The binder, a nanobody, covers a largely hydrophobic stretch of beta strands and neighbouring loop residues on complement C1q-like protein 4 from oysters (Ostreidae).

Target sequence: MNALVNVSTRIGFTAGATSINTTWNSGTLVFPKVITNVGNGYNPSDGVFTAPRAGVYVFFVNVQGYNTQTIYVDIVLNGAIKVRTMANTYYDAGPNLAVLSLQRGDRVWIKHYSGQGYTTHSDSPITTFSGFLI

Starting binder: EVQLVESGGGLVQPGGSLRLSCAASGGTSSFNIMGWFRQAPGKEREFVAAILISGGATAYADSVKGRFTISADNSKNTAYLQMNSLKPEDTAVYYCAKANDDFELDWGQGTLVTVSS

Predicted structure:
Amino acid sequence: MNALVNVSTRIGFTAGATSINTTWNSGTLVFPKVITNVGNGYNPSDGVFTAPRAGVYVFFVNVQGYNTQTIYVDIVLNGAIKVRTMANTYYDAGPNLAVLSLQRGDRVWIKHYSGQGYTTHSDSPITTFSGFLI
Amino acid sequence: EVQLVESGGGLVQPGGSLRLSCAASGGTSSFNIMGWFRQAPGKEREFVAAILISGGATAYADSVKGRFTISADNSKNTAYLQMNSLKPEDTAVYYCAKANDDFELDWGQGTLVTVSS
Repeated sequence: MNALVNVSTRIGFTAGATSINTTWNSGTLVFPKVITNVGNGYNPSDGVFTAPRAGVYVFFVNVQGYNTQTIYVDIVLNGAIKVRTMANTYYDAGPNLAVLSLQRGDRVWIKHYSGQGYTTHSDSPITTFSGFLI
Repeated sequence: EVQLVESGGGLVQPGGSLRLSCAASGGTSSFNIMGWFRQAPGKEREFVAAILISGGATAYADSVKGRFTISADNSKNTAYLQMNSLKPEDTAVYYCAKANDDFELDWGQGTLVTVSS
């Protein structure tokens, strides 16, 4: 229970990749399958979470390496790298998380650093990006 | 409803160690994240450490990095906080927390840690 005066304005999202993609390997990583998006901070068109409200947020990412390649990605805040994770070869998983103090309008996304990722399983995303206000 | 039971708090001298435990029961969550927060007298509750239970990924507040270690036993739904090299400024009530599917934290009742000479 929030001890705040605000209404139940929960903020949180989970999004994932929606297709098998052996070439997911550059730029801002867009997670187009919205599993949940309470507070509408996550934009599945560009892969960016924009904080609707100031506060302390948890963000986490899981990636999976493709075949003989590793994958490295960063959780970034306004372009600044905050944490990095990697997944080893042969479909290993690479989860990491960051706890970040944000102001309204701050932007958080997953940035490719190196390597090649495996983005989904046919029924459920393996590669995901999530966050919520604590 | 999730229930969180903390244990392991107490009085310890500076430089000493304590290990906190938090056992979670009830409820279900897609987010399997547990963590510790603390609240010193007259201050706001602050983040200490978090762990992604199934994957083992961790995050720490800067003030505790290198001294505190969060770990988990997924089979027991239990998170642990090993606190080494304790300082008087670590004195606080330590709360266990677990994220639920509504993106809220469920909280334990807290366990007091006092570090004084």

Numbering runs sequentially along each chain, not by an antibody scheme. At the start, CDR1 rests on target F60, CDR2 on target P95, N96 and L97, and the framework on target V99 and I134, while CDR3 reaches target R10, F132 and their neighbours. All structures and outcomes here are computed predictions, plausible but unconfirmed by measurement. Each trial changes the parent sequence, meaning the best binder so far.

Does A57->F/F103->M/L105->W improve binding, or is it a liability?

Result: It is a predicted liability. In the parent, A57 lies against target N96 and L97, F103 against target G12, T36, V38 and F132, and L105 against target I134. The variant cannot be placed reliably, and no single change can be blamed.

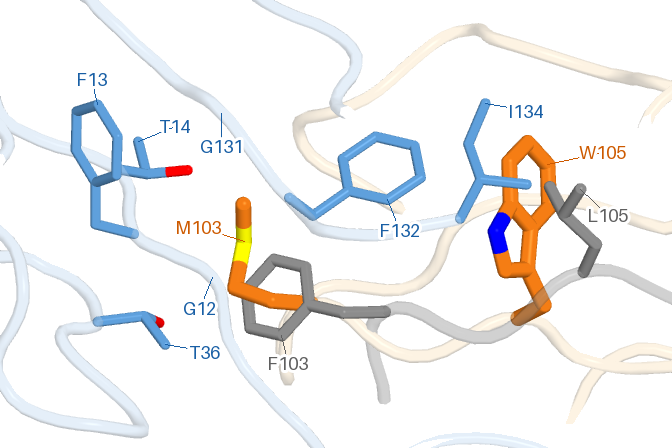
F103->M and L105->W near target G12, F132 and I134, with old side chains gray, new ones orange and target residues blue. In every panel, a dashed line is a polar contact in that particular model; a bond that most other predictions lack is treated as absent in the text.

Is the T58->Y version a better binder than the parent sequence?

Result: No, it is predicted to be poorer. T58 in CDR2 only grazes target N96 and L97, and with tyrosine the binder's position becomes uncertain. The ring may be too bulky here.

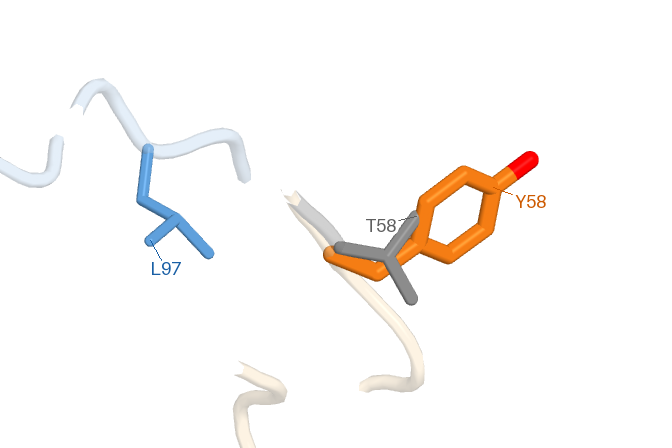
T58->Y beside target L97, overlaid on the parent's pose.

Would I33->L tighten or loosen the grip on the target?

Result: Tighten it, as modelled, and the change is kept. This CDR1 side chain moves from target F60 to V58 and F132, while binder L52 picks up target F60. The two isomers are similarly hydrophobic, so shape probably makes the difference.

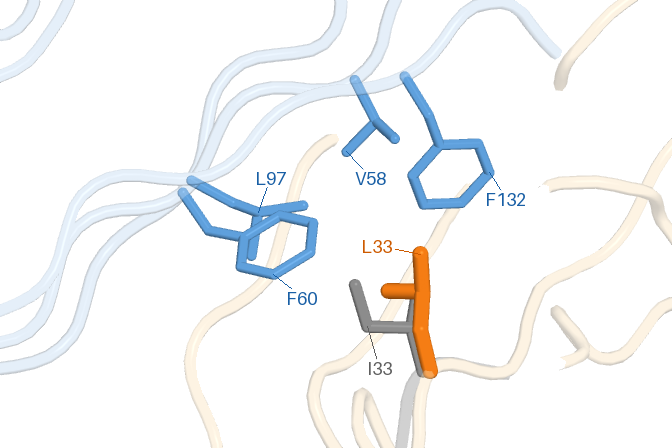
I33->L among target V58, F60 and F132.

Would the L33->F/G55->S/D102->N variant be a stronger or a weaker candidate for binding?

Result: Stronger, by prediction, and it becomes the parent sequence. Binder F33 keeps target V58 and F132, S55 settles onto target P95, which glycine only brushed, and N102 retains the backbone hydrogen bond to target R10 without packing on it. The binder shifts, its W107 reaching target I134 and its F103 leaving target V38. A larger ring may fill the hydrophobic patch better, but the changes' effects cannot be separated.

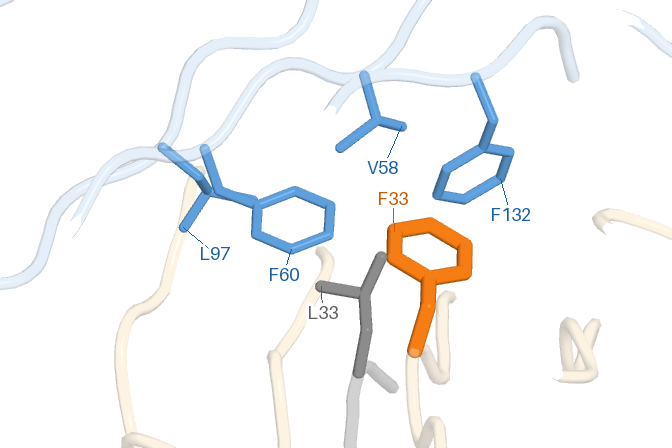
L33->F beside target V58 and F132.

What does F33->Y/T58->I/L105->F do to the interaction?

Result: It greatly loosens the predicted interaction. The parent rests F33 on target V58 and F132 and L105 on target I134, with T58 at the margin. No dependable arrangement emerges for the variant, leaving the cause open.

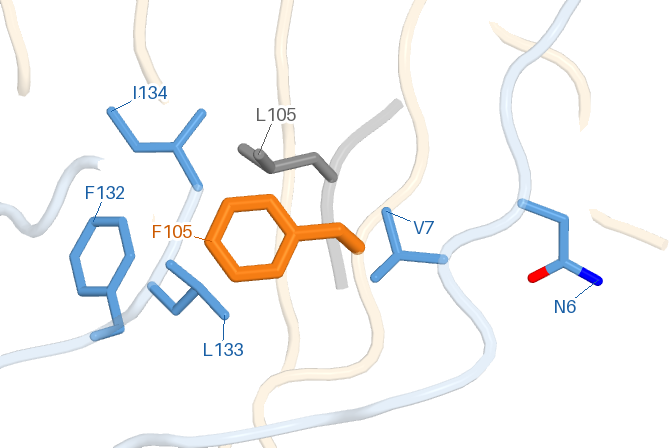
L105->F near target F132, L133 and I134.

Does F33->Y alone improve binding, or is it a liability?

Result: It is a severe liability in the model. With one added hydroxyl, the binder has no convincing placement. Target V58 and F132 offer only nonpolar side chains, so burying a polar group against them is probably costly.

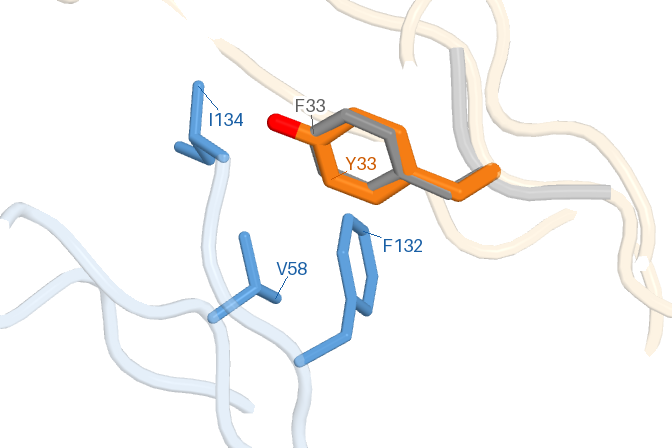
F33->Y beside target V58, F132 and I134.

Is the F103->N version a better binder than the parent sequence?

Result: No, it is predicted to be far poorer. The CDR3 ring covers target G12, F13, T36 and F132, whereas the variant finds no clear seat. Small, polar asparagine presumably cannot fill the room left above the target's glycine.

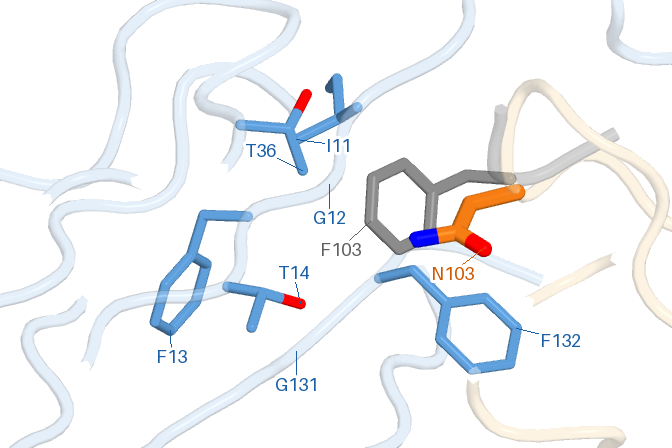
F103->N near target G12, T36 and F132, overlaid on the parent's pose.

Would F31->L/F33->I/S55->G tighten or loosen the grip?

Result: Loosen it, as computed. Binder F31 lies on target F60 and F132, but L31 merely skims F60. Binder position 33 trades target V58 for F60, and G55 hardly reaches target P95. Binder L52 and W107 also lose target F60 and I134 respectively, suggesting generally thinner packing.

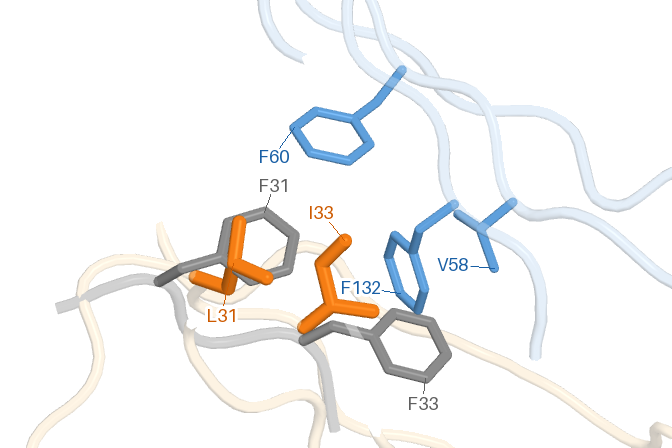
F31->L and F33->I near target V58, F60 and F132.

Would the L52->P/S55->P/T58->S variant be a stronger or a weaker candidate?

Result: Much weaker, the prediction suggests. The parent sets L52 against target F60 and L97 and S55 against target P95, while the variant's placement is unresolved. Two prolines may distort the CDR2 backbone.

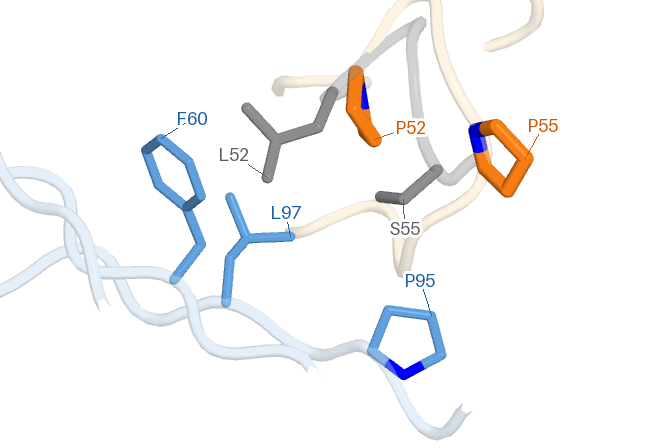
L52->P and S55->P near target F60, P95 and L97, overlaid on the parent's pose.

What does A50->G/S55->A/F103->G do to the interaction?

Result: It loosens the modelled interaction sharply, leaving no trustworthy pose. All three binder side chains shrink: A50 at the edge of target L97, S55 on target P95 and F103 over target G12. Losing the ring is a likely contributor, given F103->N.

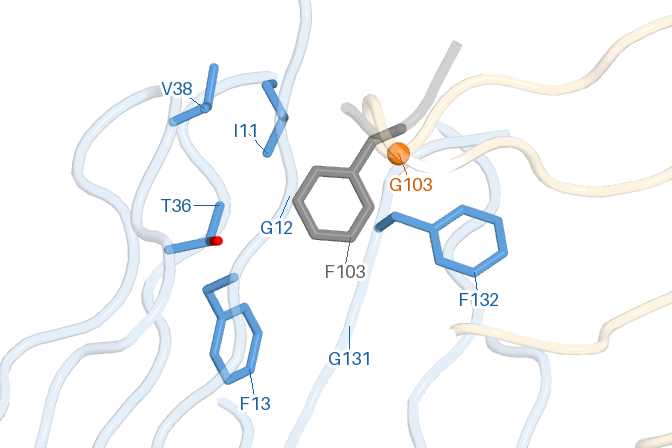
F103->G near target G12, F13 and F132.

Does I53->L/S54->T/L105->V improve binding, or is it a liability?

Result: It improves predicted binding, and all three changes carry forward. Binder positions 53 and 54 make no lasting target contact before or after. V105 keeps target I134 and adds F132, and binder F33 now reaches target I134 too. Compact valine may let this cluster close up, though it is not tested alone.

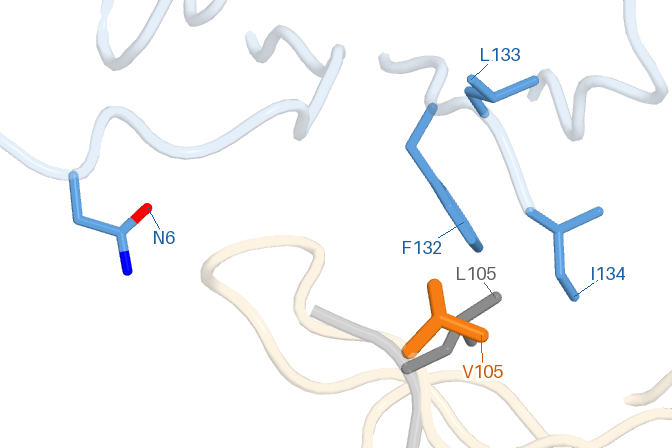
L105->V beside target F132 and I134.

Is the A57->E/T58->V/N102->G version a better binder than the parent sequence?

Result: No, it is expected to be far poorer. Binder E57 keeps target N96 and adds P95, V58 stays marginal, and G102 loses the backbone hydrogen bond to target R10. A floppier CDR3, or a charge beside nonpolar surface, could outweigh the added contact.

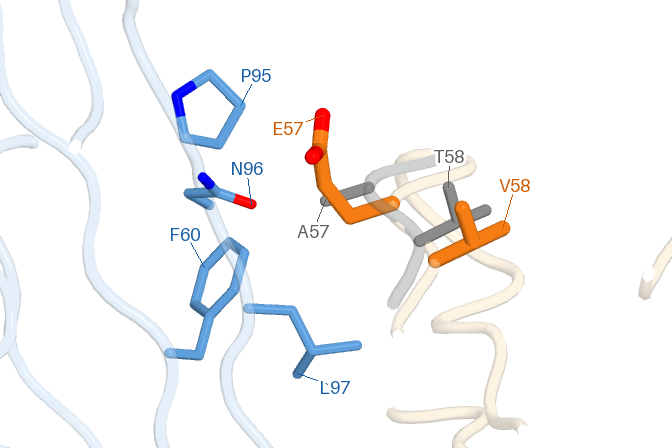
A57->E and T58->V near target P95, N96 and L97.

Would F31->I tighten or loosen the grip?

Result: Neither, by prediction, so the parent sequence stays. In this parent F31 no longer touches the target consistently, and neither does isoleucine, which probably explains the indifference.

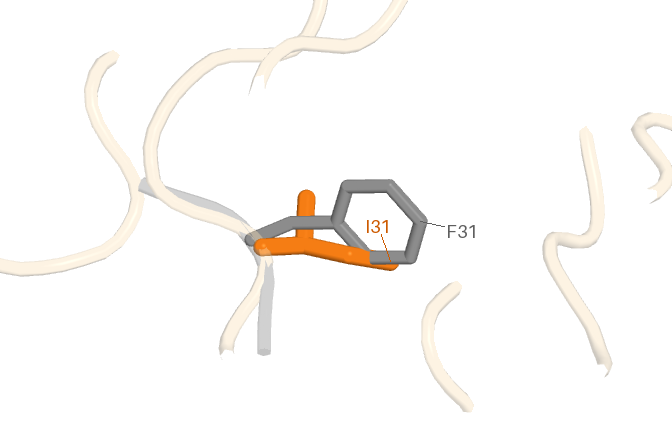
F31->I, with no target residue close enough to draw.

Would the T58->K/A59->E/V105->N variant be a stronger or a weaker candidate?

Result: Far weaker, as modelled, with no settled position on the target. In the parent, A59 meets target L97 and V105 meets target F132 and I134. Charged or polar replacements plausibly suit these greasy partners poorly.

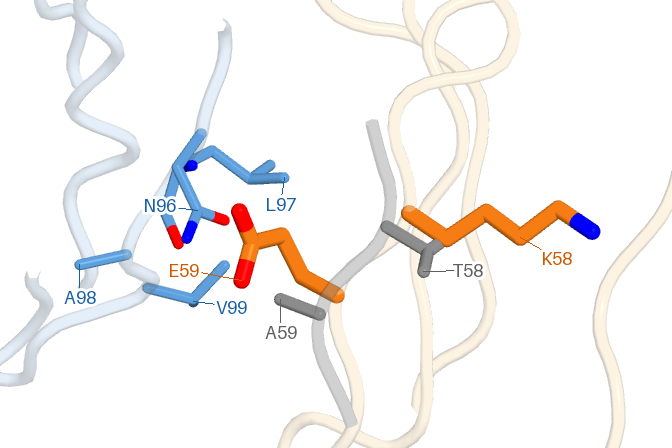
T58->K and A59->E near target N96, L97 and V99, overlaid on the parent's pose.

What does F103->P do to the interaction?

Result: It greatly loosens the computed interaction. Proline keeps target G12 and F132 but swaps F13 and T36 for I11 and V38, and binder A57 loses target N96. Its small, rigid ring seems a poor substitute for a broad aromatic face.

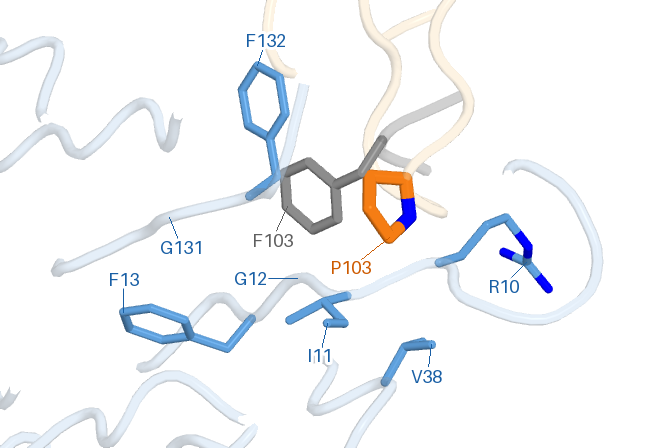
F103->P among target I11, G12, V38 and F132.

Does L52->H/A57->L/E104->T improve binding, or is it a liability?

Result: It is a large predicted liability. Binder H52 keeps target F60 but loses L97, and binder S55 leaves target P95. Yet L57 spreads from target N96 onto P95 and L97, binder A59 gains target V99, and T104 still meets target R10. These mixed contacts do not readily explain the drop.

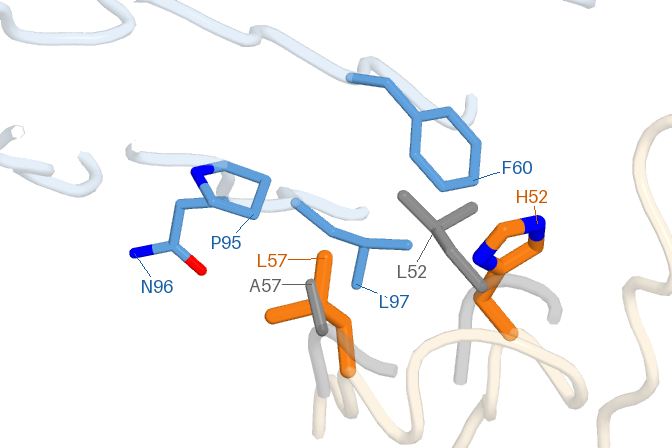
L52->H and A57->L near target F60, P95 and L97.

Is the T58->E/A59->I/F103->Q version a better binder than the parent sequence?

Result: No, it is modelled as far poorer, and where it sits is unclear. Two changes adjoin target L97, while glutamine replaces the ring over target G12 and F132. That echoes F103->N, although the others may contribute.

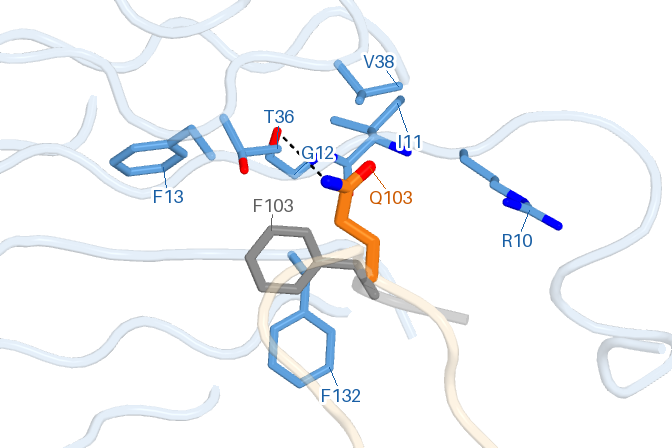
F103->Q near target G12, T36 and F132.

Would A59->S/N102->F/F103->Y tighten or loosen the grip?

Result: Loosen it greatly, by prediction. Binder S59 still meets target L97, and F102 keeps the backbone hydrogen bond to target R10. Y103 retains target G12 and F132, exchanges F13 and T36 for F60, and hydrogen-bonds to target T14. The hydroxyl may pull the ring from a better seat, but its effect is not isolated.

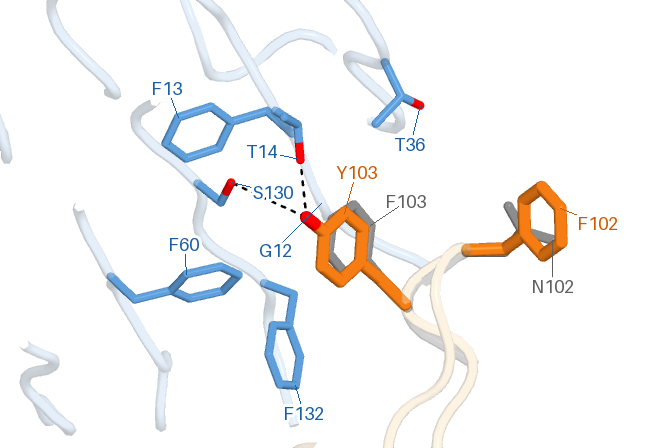
N102->F and F103->Y near target G12, T14, F60 and F132.

The best design overall carries I33->F/I53->L/S54->T/G55->S/D102->N/L105->V. It is predicted to bind far better than the start, with moderate confidence in its interface.

Final binder: EVQLVESGGGLVQPGGSLRLSCAASGGTSSFNFMGWFRQAPGKEREFVAAILLTSGATAYADSVKGRFTISADNSKNTAYLQMNSLKPEDTAVYYCAKANDNFEVDWGQGTLVTVSS

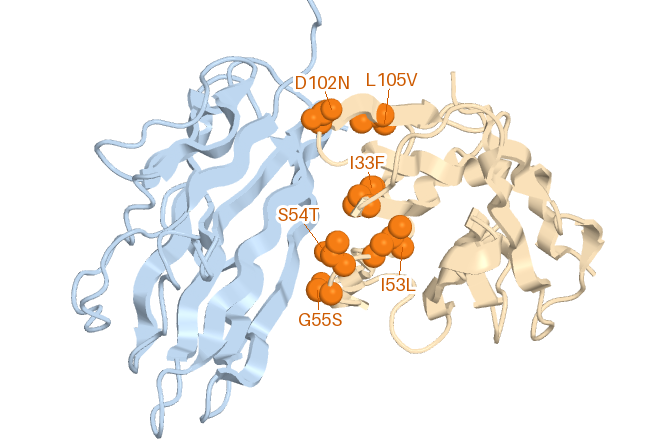
The final complex, with the target pale blue, the binder pale orange and side chains that differ from the start as orange spheres.

What does this target want from a binder? The predictions favor closely fitted nonpolar side chains around target F132: binder F103 over target G12, F13 and T36, binder F33 against target V58 and I134, and probably a compact valine at binder position 105. In CDR2, the favored design places L52 on target F60 and L97, with small S55, A57 and A59 along target P95, N96 and L97. Framework F37 and F47 cover target I134 and V99, while binder E104 and the backbone of N102 meet target R10.

The clearest things to avoid in the binder, each tested alone, are tyrosine at 33 or 58 and asparagine or proline at 103. Every variant lacking F103 fares worse. Prolines or charges in CDR2, glycine at 102, and aromatic or polar residues at 105 also look unfavorable, though that evidence comes only from combined changes.